# Side-chain replacements in a minibinder against a Microbacterium DUF1737 protein

The target, a DUF1737 domain-containing protein from Microbacterium (possibly a single domain of it): MPSSTVGFDDAKAANLEYKAAVADVQKHIFDGDWRVGEYGDVPDQCEGGYQFFLRRKLPEGFSFDGQGPQRMEQLRTWMSENGWQVEPAPTYGAGIDNIVIVAGKPDEKVSRLDVDLIPGVAAEGTVDVLELRATSTCEPGDAAALLEQLRGPLTAVPDDSGIPDLESPGATPLFERFDEG

The starting minibinder, 70 residues long: MRKLTDEEIKEIAREALEEAKEEIKEKGLDYLLVRVPFENGGRIEEITIYLLKNGKDSEEILERQIRNLR

A model of the two together, with the target as the first chain:
Amino acid sequence: MPSSTVGFDDAKAANLEYKAAVADVQKHIFDGDWRVGEYGDVPDQCEGGYQFFLRRKLPEGFSFDGQGPQRMEQLRTWMSENGWQVEPAPTYGAGIDNIVIVAGKPDEKVSRLDVDLIPGVAAEGTVDVLELRATSTCEPGDAAALLEQLRGPLTAVPDDSGIPDLESPGATPLFERFDEG
Amino acid sequence: MRKLTDEEIKEIAREALEEAKEEIKEKGLDYLLVRVPFENGGRIEEITIYLLKNGKDSEEILERQIRNLR
């Protein structure tokens, strides 16, 4: 029925802008294929609109060769120098190994980016795990209507068959209307 | 601290989904994006699920998110 009333092109532009900002960080860490957790084109409801959320994880076998914490400090400095609003690092309880950068770049549609490293410990046989999680700014519109345009009727399981398992930051991001083919 | 099995992670997620179903009803939402952080082997991990108002078919999305954790 009514499928074009949500401003799909505006949503696409906002989506691609936040993905481009995140891609700049991804390229600085690793300019290769990243594993996709949440692709980042599914709208979440926020006040008066929708916002996007993505997850990207470095591929299995990637290693900072014991330099993960140092690489995170270097990344934090680079982000501060490249327009990101970097927040104080969160603290965790005893026994939690995560090292996290929390930042935003709202001028480029990113309200929050977490860069989350779990450093590997060679003596324990564990490897580095790094995941990015990003939330876009809240854009005016109807999140449910947009979700229907992207994934089909809300009464069915959303169709995500076209979402890639791997994507490099140099790739053109997808943001396509749901259709039958 | 030991690592959780896939089934243990699914159970954590299902508990969060039950709470989310109540939120959908209370607030009259059409759907909800559920972010589920949890502790796993001394680390904080997170999965993301979106739960439709009818709630019936989120298991397929949960399976994808579990595969991504590996």

The site mixes nonpolar target residues, such as Val42, Ile96, Leu147 and Pro158, with charged ones, such as Arg35, Asp44, Arg55 and Lys57. The binder meets it with two strands, its second helix and several loops. All structures and effects on binding described here come from computation, and none has been measured. Each trial modifies the parent sequence, meaning the best design up to that point.

## Asn68Arg

What does arginine do near the end of the binder's second helix? The variant is predicted to bind about as well as the parent sequence, which is kept. Asn68 makes backbone-mediated hydrogen bonds with target Arg35, Val36 and Lys57. Arginine keeps only the Val36 bond but adds a salt bridge to target Asp165, so gain and loss may cancel.

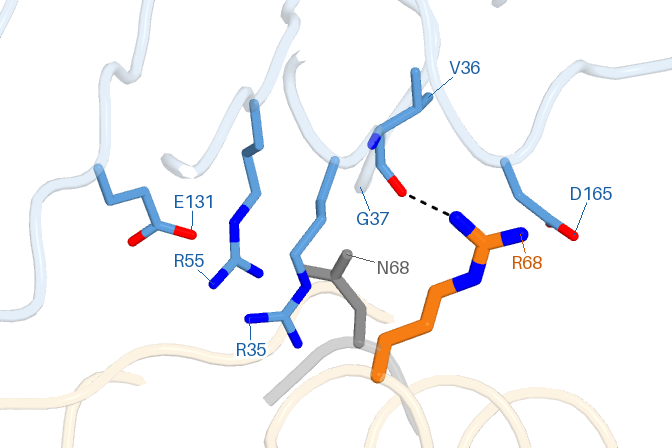
Asn68Arg near target Arg35, Val36 and Asp165, with the old side chain gray, the new one orange and target residues blue. Only one of the repeated predictions is pictured each time, with dashes for its possible hydrogen bonds; a bond that most other predictions lack is treated as absent in the text.

## Ile44Pro/Gln65Lys

How do proline in the second strand and lysine in the second helix fare? The pair underperforms in silico and is dropped. Ile44 rests against target Tyr92, Ile96 and Asn98 and bonds to Asn98 through its backbone, while Gln65 only grazes the target. The variant cannot be placed reliably. Proline lacks a backbone NH and may distort the strand, but its effect is not isolated.

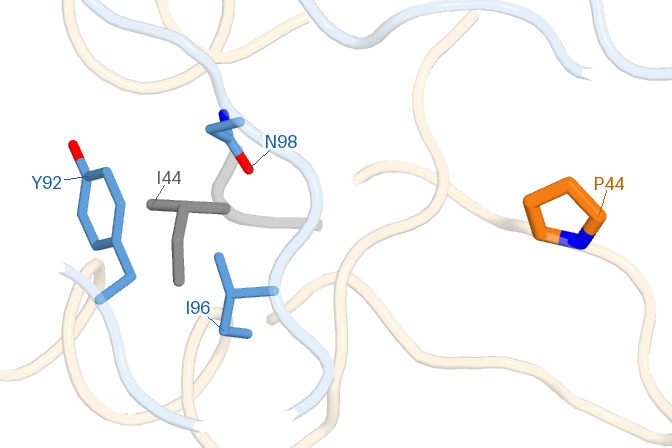
Ile44Pro, laid onto the earlier design's pose, beside target Tyr92, Ile96 and Asn98.

## Ile44Thr/Glu46Asp

What follows from shortening two side chains on the second strand? The calculation disfavors the variant, so the parent sequence stays. Glu46 forms a backbone hydrogen bond with target Arg55 and a salt bridge with target Arg133. No dependable model of the new complex emerges, but aspartate might fall short of Arg133, and polar threonine might suit target Tyr92 and Ile96 less well than isoleucine.

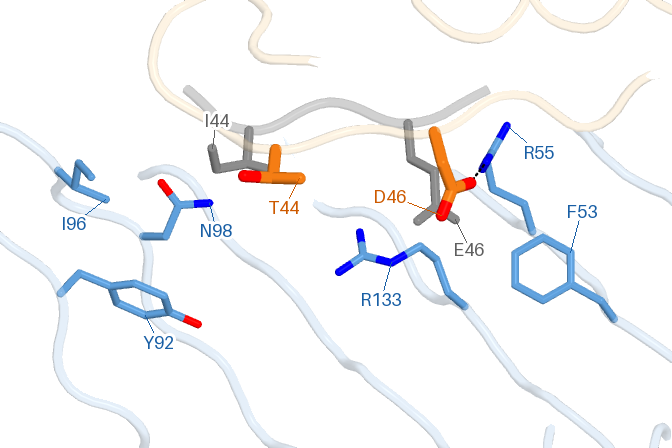
Ile44Thr/Glu46Asp with target Arg55, Tyr92, Ile96 and Arg133.

## Arg67Val

Does valine at this position in the second helix make a difference? It is expected to reduce affinity and is not kept. Arg67 merely brushes target Arg35, and the variant's placement is uncertain, so contacts do not explain the result. Valine's low preference for helices is one possible cause.

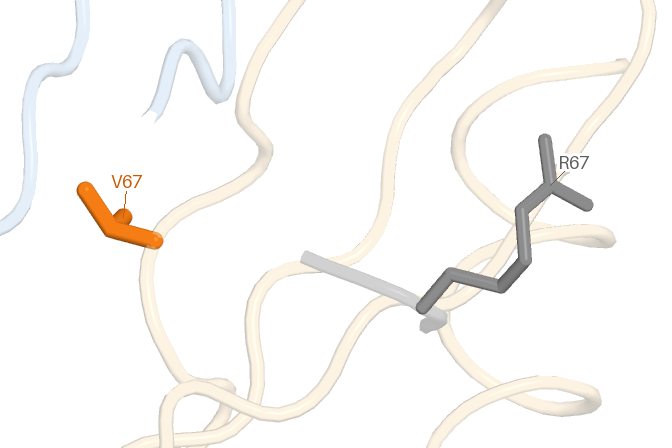
Arg67Val, laid onto the earlier design's pose, with no target residue close enough to draw.

## Glu46Gln/Leu69Trp

What about an amide in the second strand and a large ring in the binder's tail? This variant is predicted to bind worse and is set aside. Glutamine lacks the charge for Glu46's salt bridge to target Arg133, and tryptophan might disturb Leu69's backbone bond to target Lys57. With no trustworthy structure and two simultaneous replacements, either could be responsible.

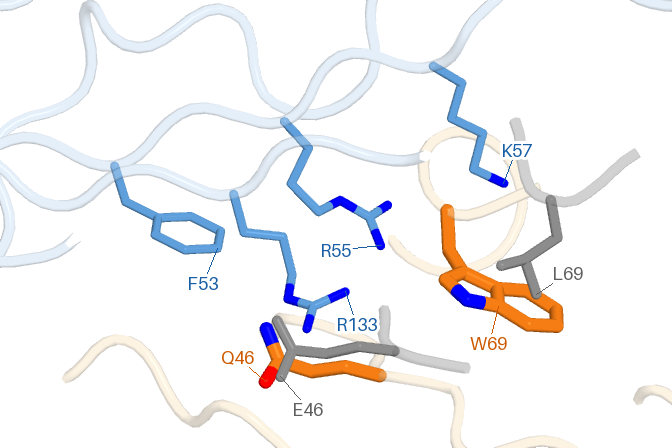
Glu46Gln/Leu69Trp with target Phe53, Arg55, Lys57 and Arg133.

## Tyr31Lys/Ile44Asp

How does the binder respond to a new charge on each strand? It is expected to be a far weaker binder, and the parent sequence stands. Tyr31, on the first strand, hydrogen-bonds to the backbone of target Pro43 and nestles against target Asp44, Ala143, Ala144 and Leu147. The variant's binding mode is unresolved, but both replacements put charge beside largely nonpolar surfaces, where shedding water is probably costly.

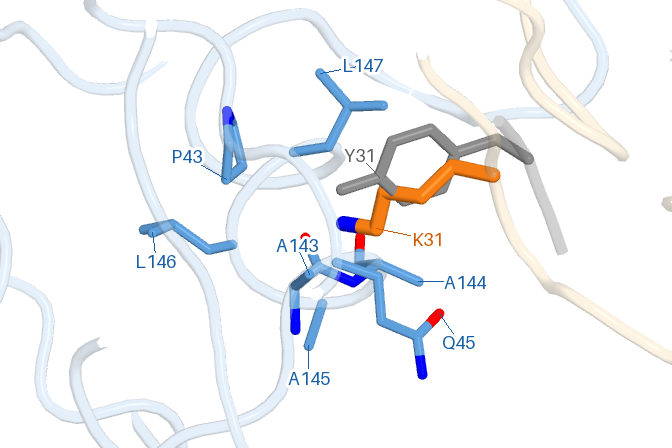
Tyr31Lys, laid onto the earlier design's pose, near target Pro43, Ala143, Ala144 and Leu147.

## Ile44Val/Asn68Arg

What happens when valine in the second strand accompanies arginine at position 68? The calculation shows no real preference, and neither is adopted. Val44 retains the packing with target Tyr92 and Ile96 and the backbone bond to Asn98, suggesting that a smaller branched hydrophobe suffices. Arg68 again bonds to target Val36, and here lies against Gly37.

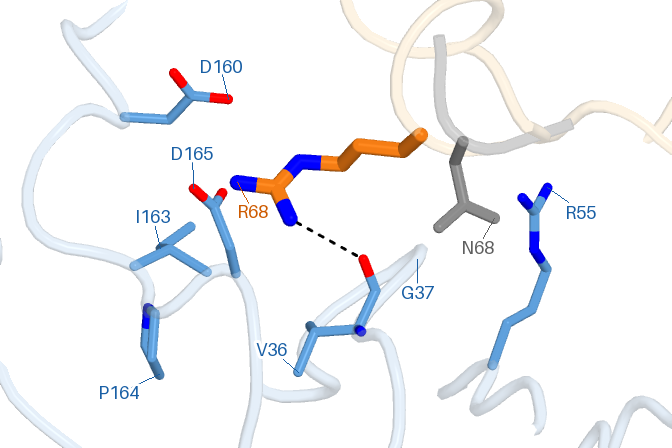
Asn68Arg with target Val36, Gly37, Arg55 and Asp165.

## Tyr50Leu/Ile61Ser

What comes of leucine in the second strand and serine in the second helix? The pair outperforms in silico, and the variant becomes the parent sequence. Leu50 covers the same nonpolar target residues as tyrosine: Val42, Leu147 and Pro158. Ile61 hardly reaches target Pro158, whereas Ser61 hydrogen-bonds to target Asp160. Binder Thr48 also gains a bond to target Glu38. The added polar contacts may help, though neither replacement can be credited alone.

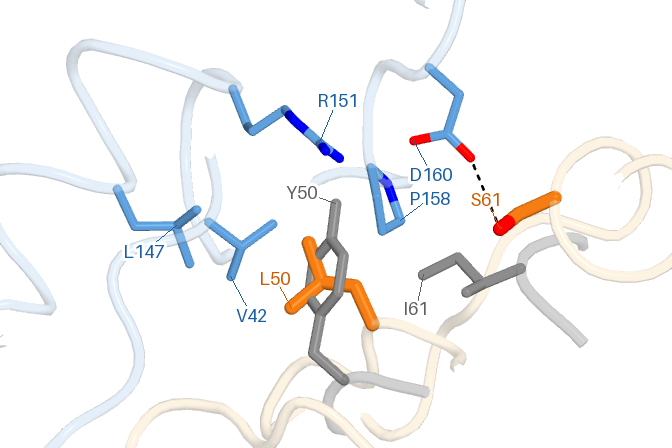
Tyr50Leu/Ile61Ser with target Val42, Leu147, Pro158 and Asp160.

## Glu60Lys/Asn68Trp

How do a charge reversal and an aromatic ring affect the second helix? They are expected to enhance affinity, and both are carried forward. Position 60 makes no lasting target contact as either residue. Trp68 keeps asparagine's backbone bonds to target Arg35 and Lys57, spreads over the target stretches Arg35 to Gly37 and Arg55 to Lys57, and hydrogen-bonds to target Glu131. The broad indole, with its NH donor, is the likelier contributor, although lysine may also complement this acidic target from a distance.

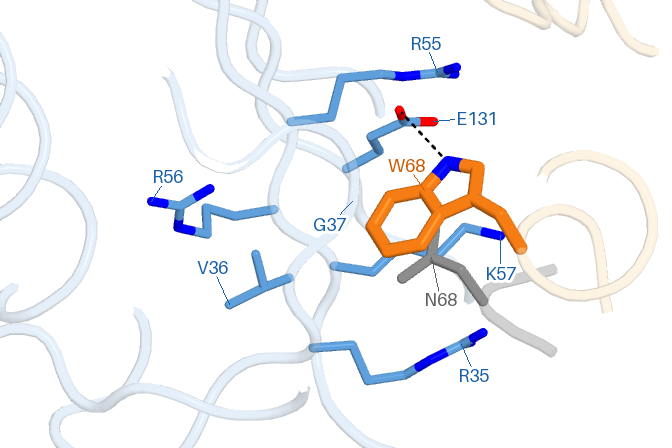
Asn68Trp among target Arg35, Gly37, Arg55, Lys57 and Glu131.

## Trp68Glu

What if position 68 alone changes to glutamate? The variant is predicted to bind worse, so tryptophan stays. Glu68 still touches target Arg35 and bonds to Lys57 through its backbone, but the wider packing and the bond to target Glu131 vanish. Because binder Lys60 is unchanged, this suggests that the ring suits this surface better than an acid does, despite the basic residues nearby.

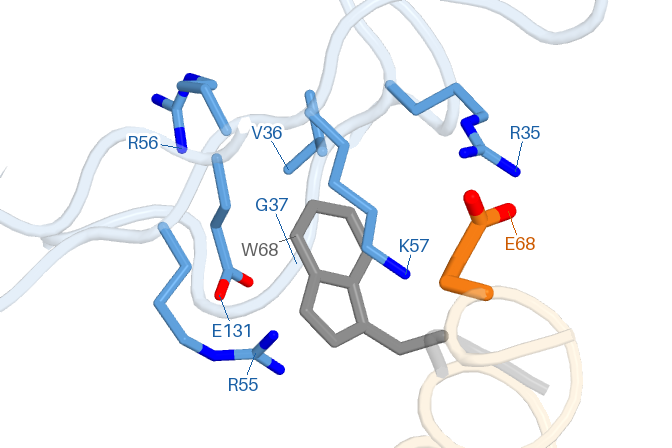
Trp68Glu among target Arg35, Arg55, Lys57 and Glu131.

## Arg35Pro

What does proline do in the binder's first strand? Predicted binding is essentially unchanged, and the parent sequence is retained. Binder Arg35 leans on target Phe53, while proline makes no persistent contact. That packing seems dispensable, or is offset as binder Leu33 picks up target Val42.

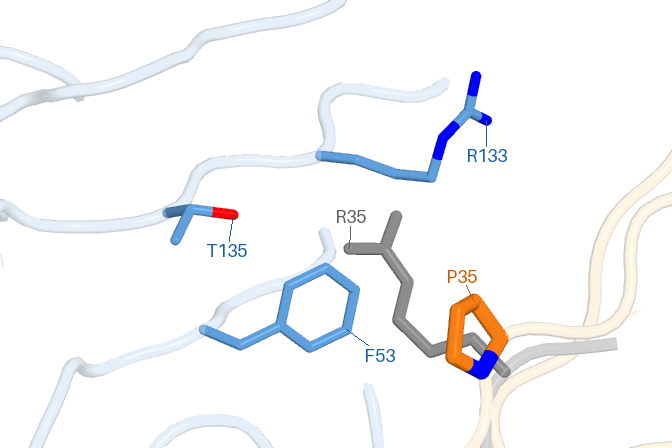
Arg35Pro near target Phe53, Arg133 and Thr135.

## Asp57Tyr

How does tyrosine fare in the loop before the second helix? It is favored by the calculation and joins the parent sequence. Asp57 sits against target Val157, yet tyrosine only skims Val157 and Pro158, so direct contacts do not explain the gain. Elsewhere, binder Leu50 regains contact with target Pro158, while binder Thr48 loses its packing. Removing a negative charge near an acidic target may help.

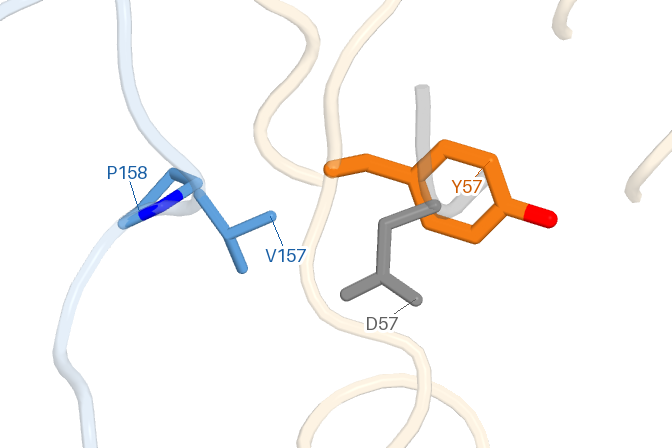
Asp57Tyr beside target Val157 and Pro158.

## Tyr31Lys/Glu46Tyr

What results when one strand loses a tyrosine and the other gains one? The variant underperforms by a wide margin in silico and is rejected. Lys31 keeps the bond to target Pro43 and the contact with Leu147, and adds a salt bridge to Asp44, but gives up the ring's packing against Gln45, Ala143 and Ala144. Tyr46 preserves the backbone bond to target Arg55 and lies against Arg133. Lost packing at position 31 is a plausible cause, though removing the acid at 46 may also matter.

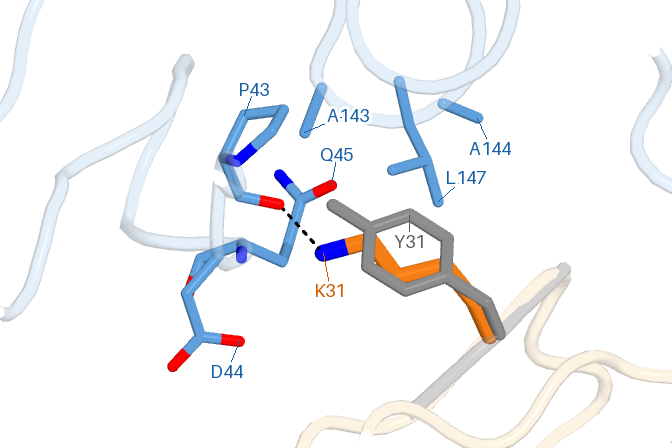
Tyr31Lys with target Pro43, Asp44, Ala143, Ala144 and Leu147.

## Tyr31Leu/Leu50Ala

What is the effect of a smaller, nonpolar side chain on each strand? The pair is expected to reduce affinity greatly and is discarded. Of tyrosine's target partners, Leu31 retains only Leu147, and Ala50 loses leucine's hold on target Val42, Leu147 and Pro158. Both replacements withdraw bulk from around Leu147, and new contacts elsewhere, including a salt bridge from binder Arg64 to target Asp160, apparently cannot compensate.

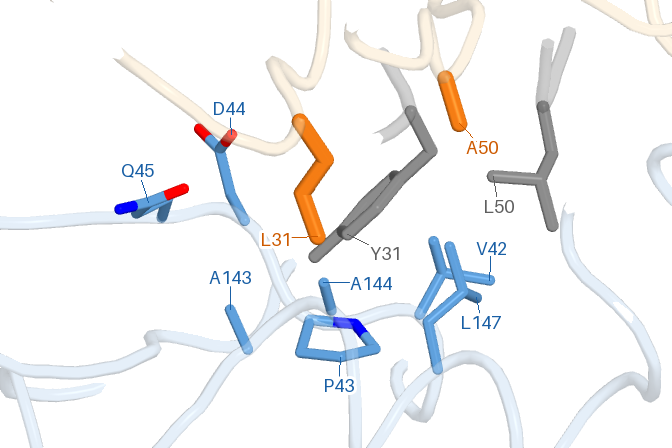
Tyr31Leu/Leu50Ala with target Val42, Pro43, Ala144 and Leu147.

## Arg35Val/Ser58Thr

How do branched side chains fare in the first strand and the loop before the second helix? The variant is predicted to bind far worse and is not kept. In this parent sequence, binder Arg35 forms a salt bridge with target Asp44 and touches Phe53, and valine does neither. Thr58 exchanges serine's hydrogen bond to target Asp160 for contact with Val157. The earlier tolerance of proline at 35 casts suspicion on threonine, but that trial had no Asp44 salt bridge to lose, so the cause remains open.

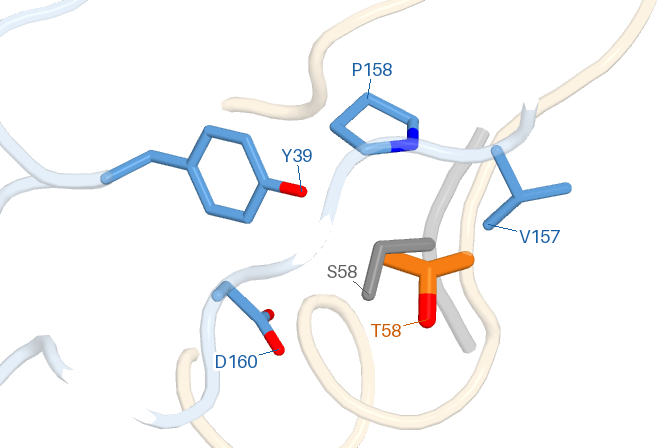
Ser58Thr near target Tyr39, Val157, Pro158 and Asp160.

## The final design and what the target wants

The best design carries Tyr50Leu/Asp57Tyr/Glu60Lys/Ile61Ser/Asn68Trp. It is expected to be a far stronger binder than the start, and its interface is modelled with confidence.

Its sequence: MRKLTDEEIKEIAREALEEAKEEIKEKGLDYLLVRVPFENGGRIEEITILLLKNGKYSEKSLERQIRWLR

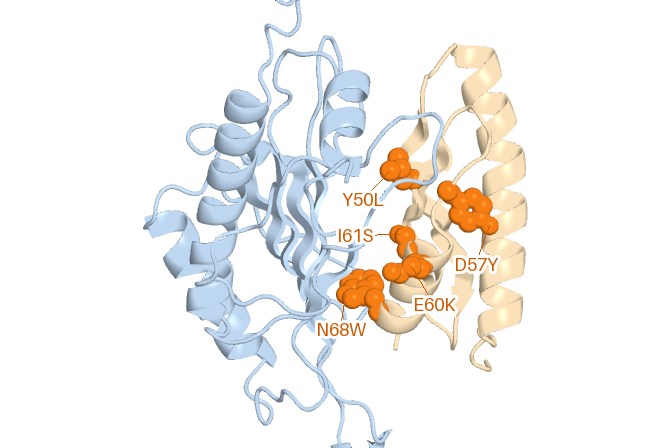
The whole final complex, with the target pale blue, the binder pale orange and side chains that differ from the start as orange spheres.

The predictions favor two aromatic anchors on the binder. Tyrosine at 31 bonds to the backbone of target Pro43 while covering Ala143, Ala144 and Leu147, and tryptophan at 68 lies across the target segments around Val36 and Arg56. They also favor designs with leucine at 50 against target Val42, Leu147 and Pro158, and small polar serines at 58 and 61 beside target Asp160. Binder Tyr57 and Lys60 each replace an acid, though neither has a clear contact role.

The calculation disfavors glutamate at binder position 68 and valine at 67. Evidence from paired replacements, which is less certain, argues for keeping isoleucine or valine at 44 and glutamate at 46, and for avoiding lysine or leucine at 31, alanine at 50 and threonine at 58.